Side-chain substitutions in a minibinder for a LytTR family regulator

The target is a LytTR family transcriptional regulator from Taibaiella lutea.

Target sequence: MSNDTTNKSFSRHLENNRELFIKTGVRYEKLDLTNLLFVQTEGKYIALHFKDGKRLLRVSLVNFLKESSHLNLIRIHKGFAINTDYINSYTSQEVTVLDNEIPIGRSYKGNWVNYLNKTNKKNLGR

Starting minibinder, 90 residues: DDDDDVEYVRYRITEIDDDTYRFEFVEIIILPTPLPSYAYTENGTTYYLINLDELEPDDDDDDSVDVVYDGNLYRATFTDNGGVILTRIQ

Backbone model:
Amino acid sequence: MSNDTTNKSFSRHLENNRELFIKTGVRYEKLDLTNLLFVQTEGKYIALHFKDGKRLLRVSLVNFLKESSHLNLIRIHKGFAINTDYINSYTSQEVTVLDNEIPIGRSYKGNWVNYLNKTNKKNLGR
Amino acid sequence: DDDDDVEYVRYRITEIDDDTYRFEFVEIIILPTPLPSYAYTENGTTYYLINLDELEPDDDDDDSVDVVYDGNLYRATFTDNGGVILTRIQ
Repeated sequence: MSNDTTNKSFSRHLENNRELFIKTGVRYEKLDLTNLLFVQTEGKYIALHFKDGKRLLRVSLVNFLKESSHLNLIRIHKGFAINTDYINSYTSQEVTVLDNEIPIGRSYKGNWVNYLNKTNKKNLGR
Repeated sequence: DDDDDVEYVRYRITEIDDDTYRFEFVEIIILPTPLPSYAYTENGTTYYLINLDELEPDDDDDDSVDVVYDGNLYRATFTDNGGVILTRIQ
């Protein structure tokens, strides 16, 4: 039996939506990532920091970022990735995501500088 | 655990003088196979690839580290643009 349009609808939904299915026991639960501010490593877990709370997932930050490529997350520290949609301000050593100060890791500083260069170029227009 | 992809930072190396190298940030690369840090030359340009999987989160805040490169001891100092300056120690 052909499943003609289901794959395309599923792909567009995943690409255009801030949703992720995660496994909790034997059940998969849908997680809305729209209000995700930043992600922090915590041992074998990552902590997803939302406006309204925190959720733990047993996955590496690297693999989470690969599965969340449809979000505007950038890795700026060995222990942190931030959602650029919620950046309020920054210094040479940290980025403020709403009211959270997130450090810029020395090994990831170039990744942050590249983001700034792309963003400043777009915002200034020319 | 050990099945996860590994992050590497790639630098472009420029010799400033006999005692100093500049490592310019190029990109962060994700590879499926863990490799130790190493230097290589491609099309006349020398690069250095550093395995970030061995970095602990609290160690990513260091301002400088001492490293051995090409048989000599250097102090690696991180720059504001995301690069590194290696200055020979002895």

Every structure and outcome here is a model's prediction, and none has been checked by experiment.

1. The binder substitutions Leu52Ile and Phe78Met leave the score essentially level with that of the reference, the best design so far, which remains the starting sequence. In a loop, Ile52 keeps leucine's contact with target Tyr108 and adds Ser107, but loses a backbone hydrogen bond to target Lys78. On strand 6, Met78 rests against target Arg106 as phenylalanine does. Similar hydrophobic side chains seem able to fill these roles.

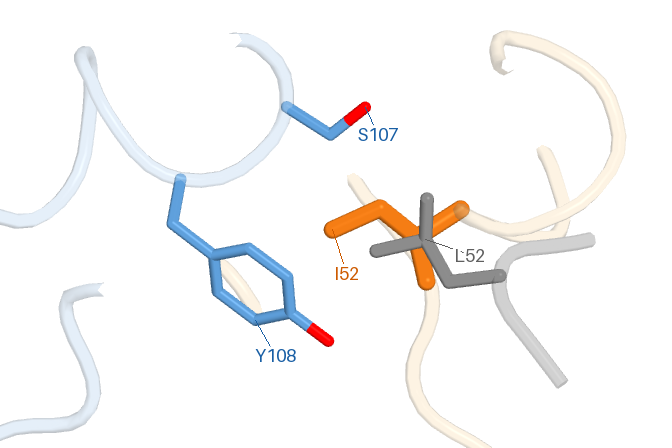
Leu52Ile beside target Ser107 and Tyr108, with the old side chain gray, the new one orange and target residues blue. In every panel, a dashed line is a polar contact in that particular model; some don't hold up in repeat predictions, and the text doesn't count them.

2. With Glu7Asn and Asp62Glu, predicted affinity is far lower. Glu7, on binder strand 1, forms a salt bridge with target Arg75, hydrogen-bonds to Tyr108 and lies against Val62, whereas the binder's loop residue Asp62 only grazes target Arg106. The mutant cannot be placed reliably on the target. Neutral asparagine cannot form the salt bridge, making it the likelier cause.

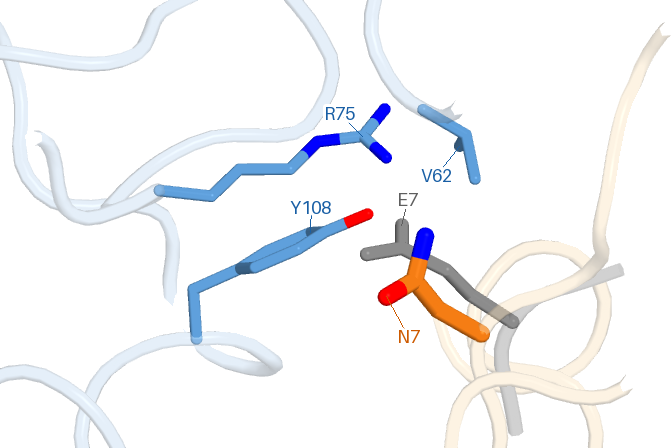
Glu7Asn with target Val62, Arg75 and Tyr108.

3. The mutant carrying Asp60Arg and Phe78Thr is inferior by the score, and its position is uncertain. In the reference, the binder's loop residue Asp60 sits against target Gly105 and hydrogen-bonds with Arg106 and Ser107 at the start of a helix. An acid suits the exposed backbone NH groups of a helix's first turn, and arginine does not. Threonine also offers target Arg106 less surface than phenylalanine, so either change could be responsible.

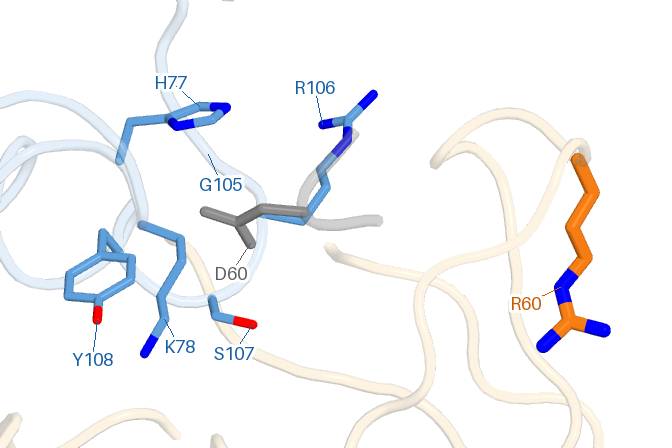
Asp60Arg laid onto the reference pose, near target Lys78, Gly105, Arg106 and Ser107.

4. Phe25Pro with Leu52Met brings a large predicted loss. Phe25, on binder strand 2, covers Gly110, Asn111 and Asn114 of a target helix, where glycine leaves room for a flat ring. Proline removes the ring and may distort the strand. That seems more disruptive than replacing the leucine beside target Tyr108 with methionine, but no dependable pose emerges to settle it.

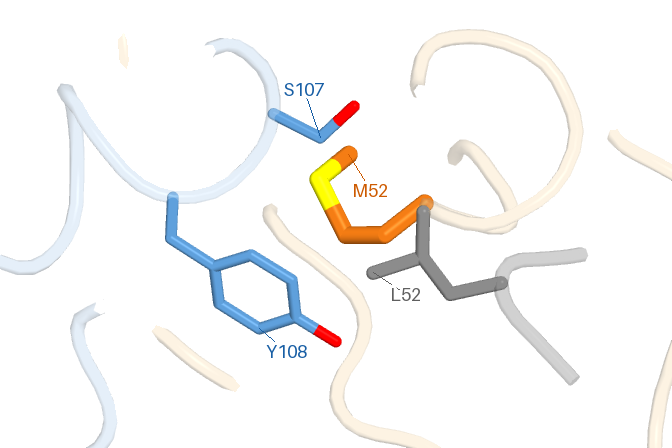
Leu52Met with target Ser107 and Tyr108.

5. Combining Glu7Arg and Asp53Ala gives a mutant that is far inferior by the score, with no trustworthy placement. Binder Asp53, in a loop, makes only slight contact with target Lys78. Arginine at position 7 turns the attraction to target Arg75 into a likely repulsion, and both substitutions remove negative charge facing a basic surface.

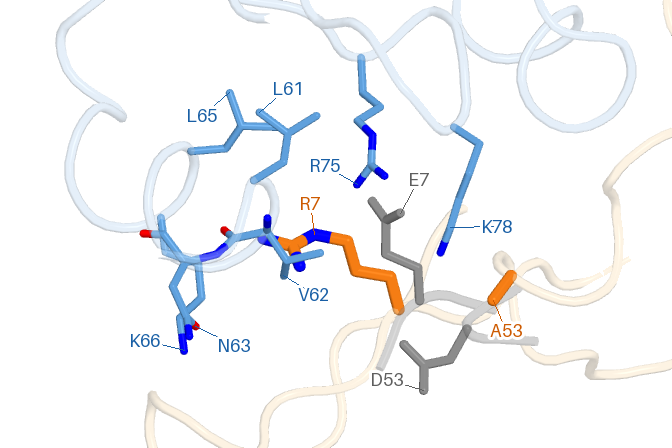
Glu7Arg and Asp53Ala laid onto the reference pose, near target Val62, Lys66, Arg75 and Lys78.

6. For Phe25Gly and Asp63Gln, predicted affinity falls steeply and the binding mode is unresolved. The binder's loop residue Asp63 merely brushes target Arg106. Glycine leaves no side chain to cover target Gly110, Asn111 and Asn114, and it favors strands poorly, so it probably matters more.

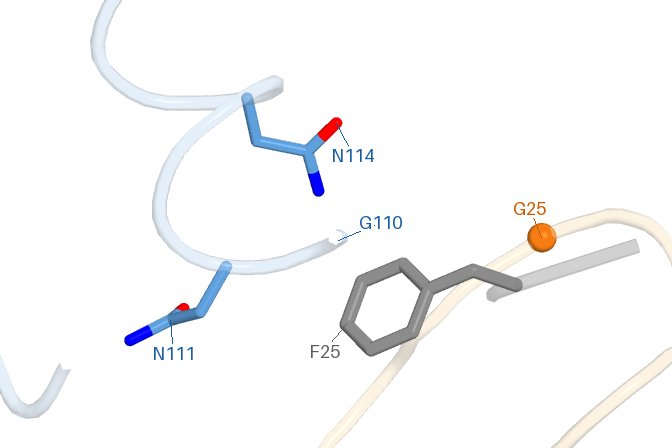
Phe25Gly laid onto the reference pose, facing target Gly110, Asn111 and Asn114.

7. Thr41Val and Asn43Asp make no appreciable difference to the score, and the reference is kept. Binder position 41 is on strand 3 and position 43 is in a loop. Neither makes lasting contact with the target before or after, which fits the indifference to a lost hydroxyl and an added charge.

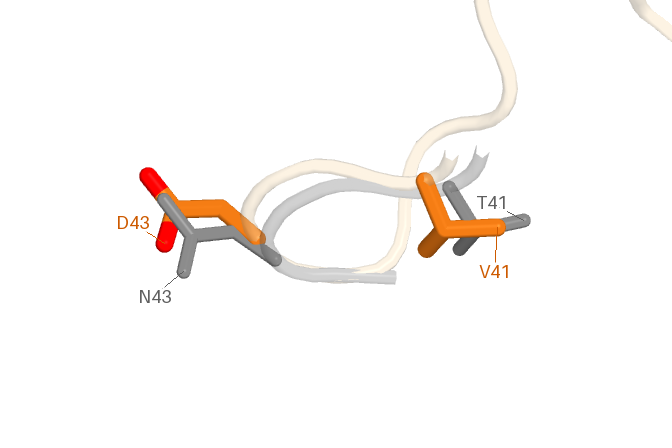
Thr41Val and Asn43Asp, with the old binder laid onto the new pose and no target residue close enough to draw.

8. Pairing Phe25Arg with Asp62Glu produces a large predicted loss and no reliable pose. Arginine puts a flexible, charged chain where the ring lies on target Gly110, Asn111 and Asn114, probably a poor fit. Asp62Glu lengthens an acid at the fringe of target Arg106. It also appears in mutant 2, but its own effect is not separable in either case.

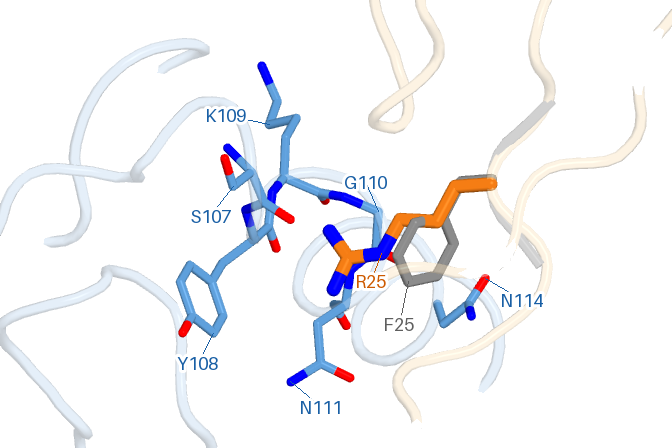
Phe25Arg laid onto the reference pose, near target Gly110, Asn111 and Asn114.

9. Glu7Lys together with Phe25Arg is far inferior by the score. The model finds no convincing placement, plausibly because the binder loses both the acid paired with target Arg75 and the ring over target Gly110. It also adds positive charge toward a site already rich in lysine and arginine.

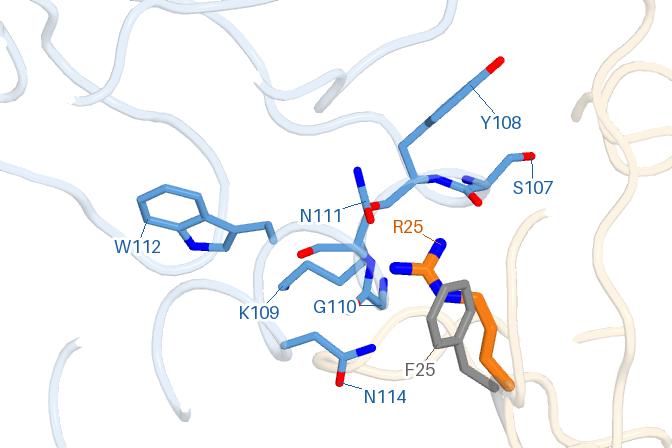
Phe25Arg laid onto the reference pose, along the target helix from Ser107 to Asn114.

10. Val9Met and Val26Gln lower predicted affinity sharply. Binder Val9, on strand 1, is only marginally in contact with target Ser107, as is Val26, on strand 2, with target Asn114. Such slight contacts do not explain the result, and the mutant's pose is uncertain. Valine favors strands, so the substitutions may disturb the binder's own sheet.

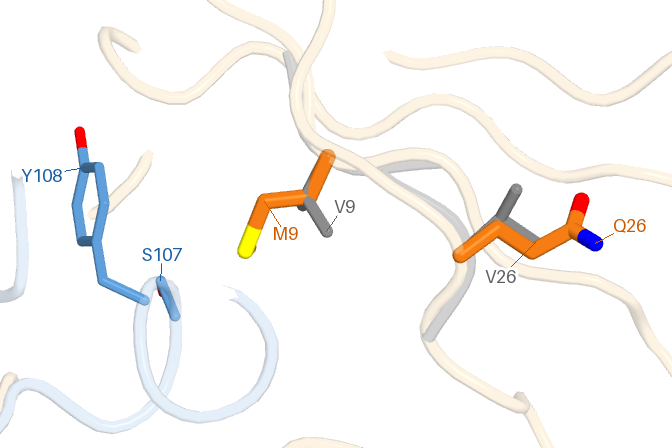
Val26Gln and Val9Met laid onto the reference pose, with target Ser107 and Tyr108.

11. From Glu7Lys and Asn81Asp comes a large predicted loss, again without a credible pose. Binder Asn81 lies in a loop and just reaches target Gly110 and Val113. Lysine at position 7 would set a positive charge against target Arg75, the more obvious liability, as in mutants 5 and 9.

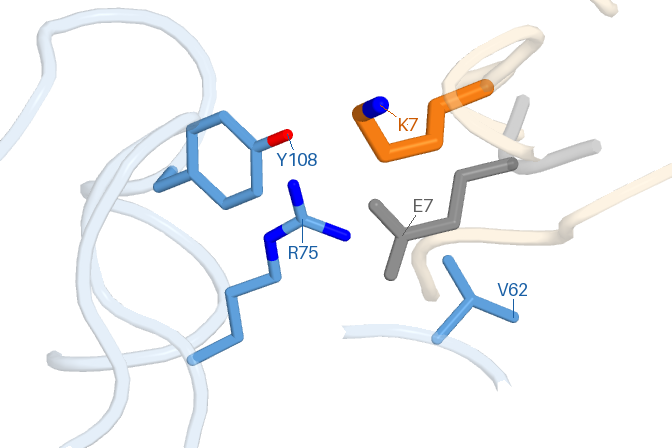
Glu7Lys with target Val62, Arg75 and Tyr108.

12. Asp5Tyr and Leu52Gln yield a large predicted gain, and this mutant becomes the reference. In a binder loop, position 5 gives up its salt bridge with target Lys66. Tyrosine instead lies against that lysine, whose long hydrocarbon stem suits a ring, and its backbone hydrogen-bonds to target Asn63. Gln52 loses the backbone bond to target Lys78 but stays against Tyr108, and its amide bonds to both the side chain and backbone of Ser107. Elsewhere, binder Glu56 now meets target Lys78 and hydrogen-bonds to Ser107, which binder Phe78 also contacts. Either substitution, or both, may drive the gain.

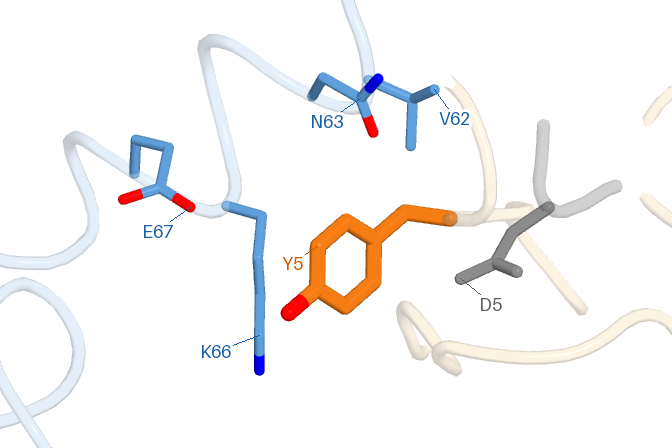
Asp5Tyr with target Val62, Asn63, Lys66 and Glu67.

13. With Tyr5Asp and Asn81Asp, predicted affinity is lower than for the new reference. Aspartate at position 5 restores the salt bridge with target Lys66, but the ring contact and the bond to Asn63 disappear, and binder Ile30 loses touch with Lys66. Binder position 81 goes from grazing target Gly110 and Val113 to grazing only Val113. This suggests that covering the lysine is worth more than pairing with its charge, though Asn81Asp may contribute.

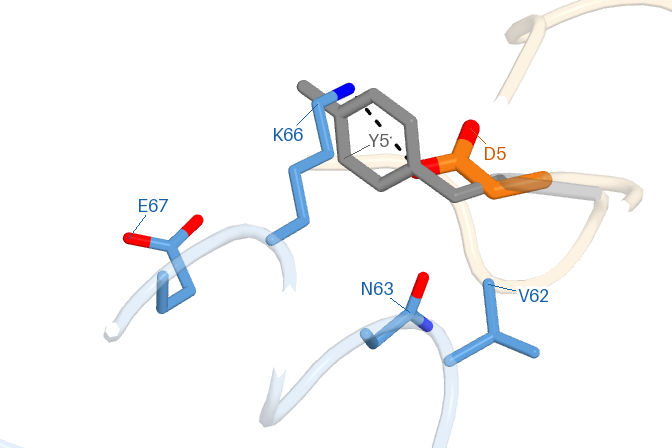
Tyr5Asp with target Val62, Asn63, Lys66 and Glu67.

14. The Glu27Ala and Phe78Val mutant is far inferior by the score and cannot be positioned with confidence. Binder Glu27, on strand 2, hardly reaches target Asn114, while Phe78 lies against target Arg106 and Ser107. Short, branched valine may fail to span that gap, like threonine in mutant 3 and unlike the longer methionine in mutant 1.

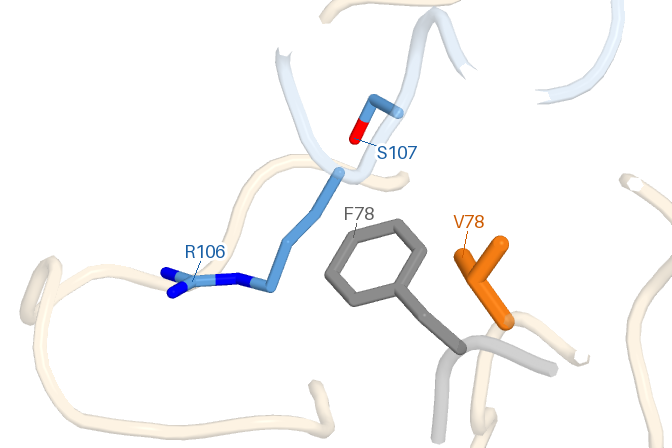
Phe78Val with target Arg106 and Ser107.

15. Tyr5Ile plus Glu7Thr results in a large predicted loss, leaving the pose undetermined. Isoleucine is hydrophobic but lacks the flat face that tyrosine presents to target Lys66. Threonine is short and uncharged, so it cannot reproduce glutamate's salt bridge with target Arg75 and may not reach Tyr108. Both changes could weaken this side of the interface.

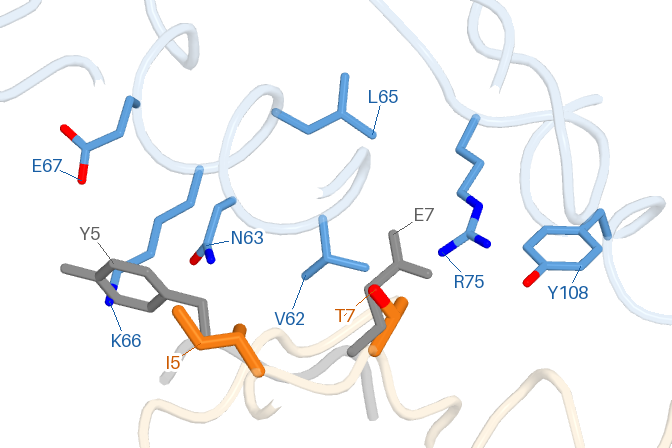
Glu7Thr and Tyr5Ile near target Val62, Asn63, Lys66, Arg75 and Tyr108.

16. Predicted affinity is much lower with Asp1Trp and Glu7Asp. At the binder's N-terminus, where aspartate has no stable contact, tryptophan settles against target Val59 and Asn63. Asp7 keeps the salt bridge with target Arg75 and the hydrogen bond to Tyr108, but no longer nestles against Val62 and Arg75, and binder Ile30 loses target Lys66. The shorter acid may force a less favorable fit, or the tryptophan may shift the binder. Retaining the charge is evidently no guarantee.

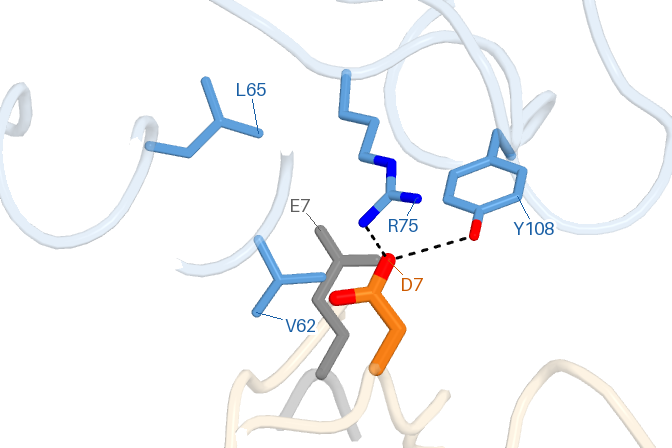
Glu7Asp with target Val62, Leu65, Arg75 and Tyr108.

17. Phe25His and Ile30Phe give a large predicted loss, with no well-defined complex. Histidine keeps a ring over target Gly110, Asn111 and Asn114, but a smaller, more polar one. Ile30, also on binder strand 2, fits against target Leu65 and Lys66, where phenylalanine may be too bulky. The two effects cannot be separated.

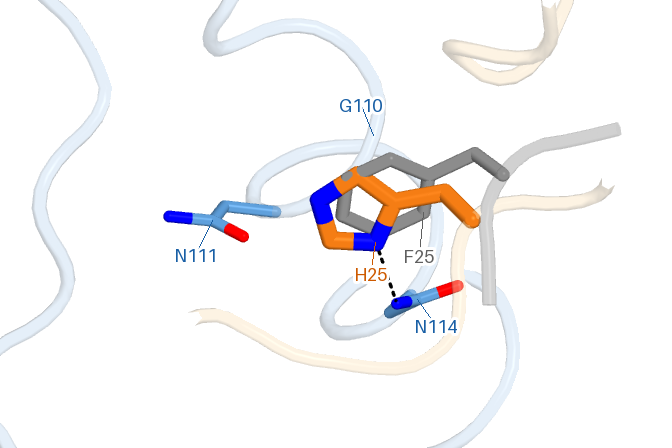
Phe25His with target Gly110, Asn111 and Asn114.

18. The mutant with Ile28Ser and Asp62Ala is superior by the score and becomes the reference. On binder strand 2, Ile28 lies against target Tyr108 and Asn111, whereas serine only skims Asn111. Ala62 keeps the backbone hydrogen bond to target Arg106, which needs no acidic side chain. Binder Asp60 gains a salt bridge with target Lys78, while Glu7 loses its close fit against target Val62 and Arg75 and its bond to Tyr108. The smaller side chains may let the binder resettle, but the contacts do not fully explain the gain.

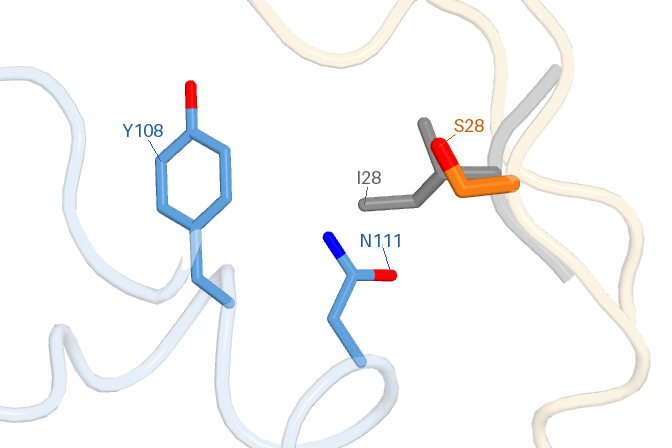
Ile28Ser with target Tyr108 and Asn111.

The best design overall is mutant 18, which carries Asp5Tyr, Ile28Ser, Leu52Gln and Asp62Ala. Its predicted affinity is far higher than that of the starting binder, and its interface is modelled with confidence.

Final sequence: DDDDYVEYVRYRITEIDDDTYRFEFVESIILPTPLPSYAYTENGTTYYLINQDELEPDDDDADSVDVVYDGNLYRATFTDNGGVILTRIQ

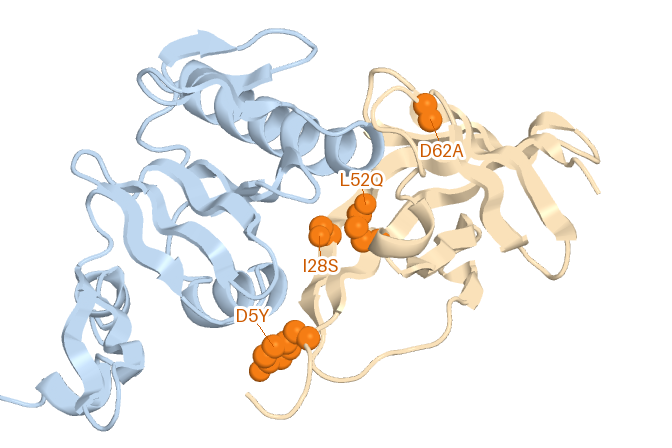
The final complex, with the target pale blue, the binder pale orange and the side chains that differ from the start as orange spheres.

For this target, the predictions favor a binder that combines acids for the basic residues with rings laid against the helices. Binder Glu7 pairs with target Arg75, and binder Phe25 covers target Gly110, Asn111 and Asn114. Every mutant altering either position fares far worse, although each also carries a second substitution. Binder Tyr5 against target Asn63 and Lys66, with Ile30 against target Val62, Leu65 and Lys66, covers another helix.

Around target Ser107 and Tyr108, the favored design has Gln52, which offers both packing and hydrogen bonds. Position 78 appears to need a long hydrophobic side chain, phenylalanine or perhaps methionine, against target Arg106. The binder's loop acids complete the interface, with Glu56 and Asp60 pairing with target Lys78 and Asp63 with target Arg106. Small residues are accommodated at binder positions 28 and 62.

The predictions argue against positive charge at binder positions 7, 25 and 60, against shortening or neutralizing Glu7, and against short, branched residues at position 78. They also suggest caution with the strand residues Val9 and Val26, which may support the binder's fold despite having little contact with the target.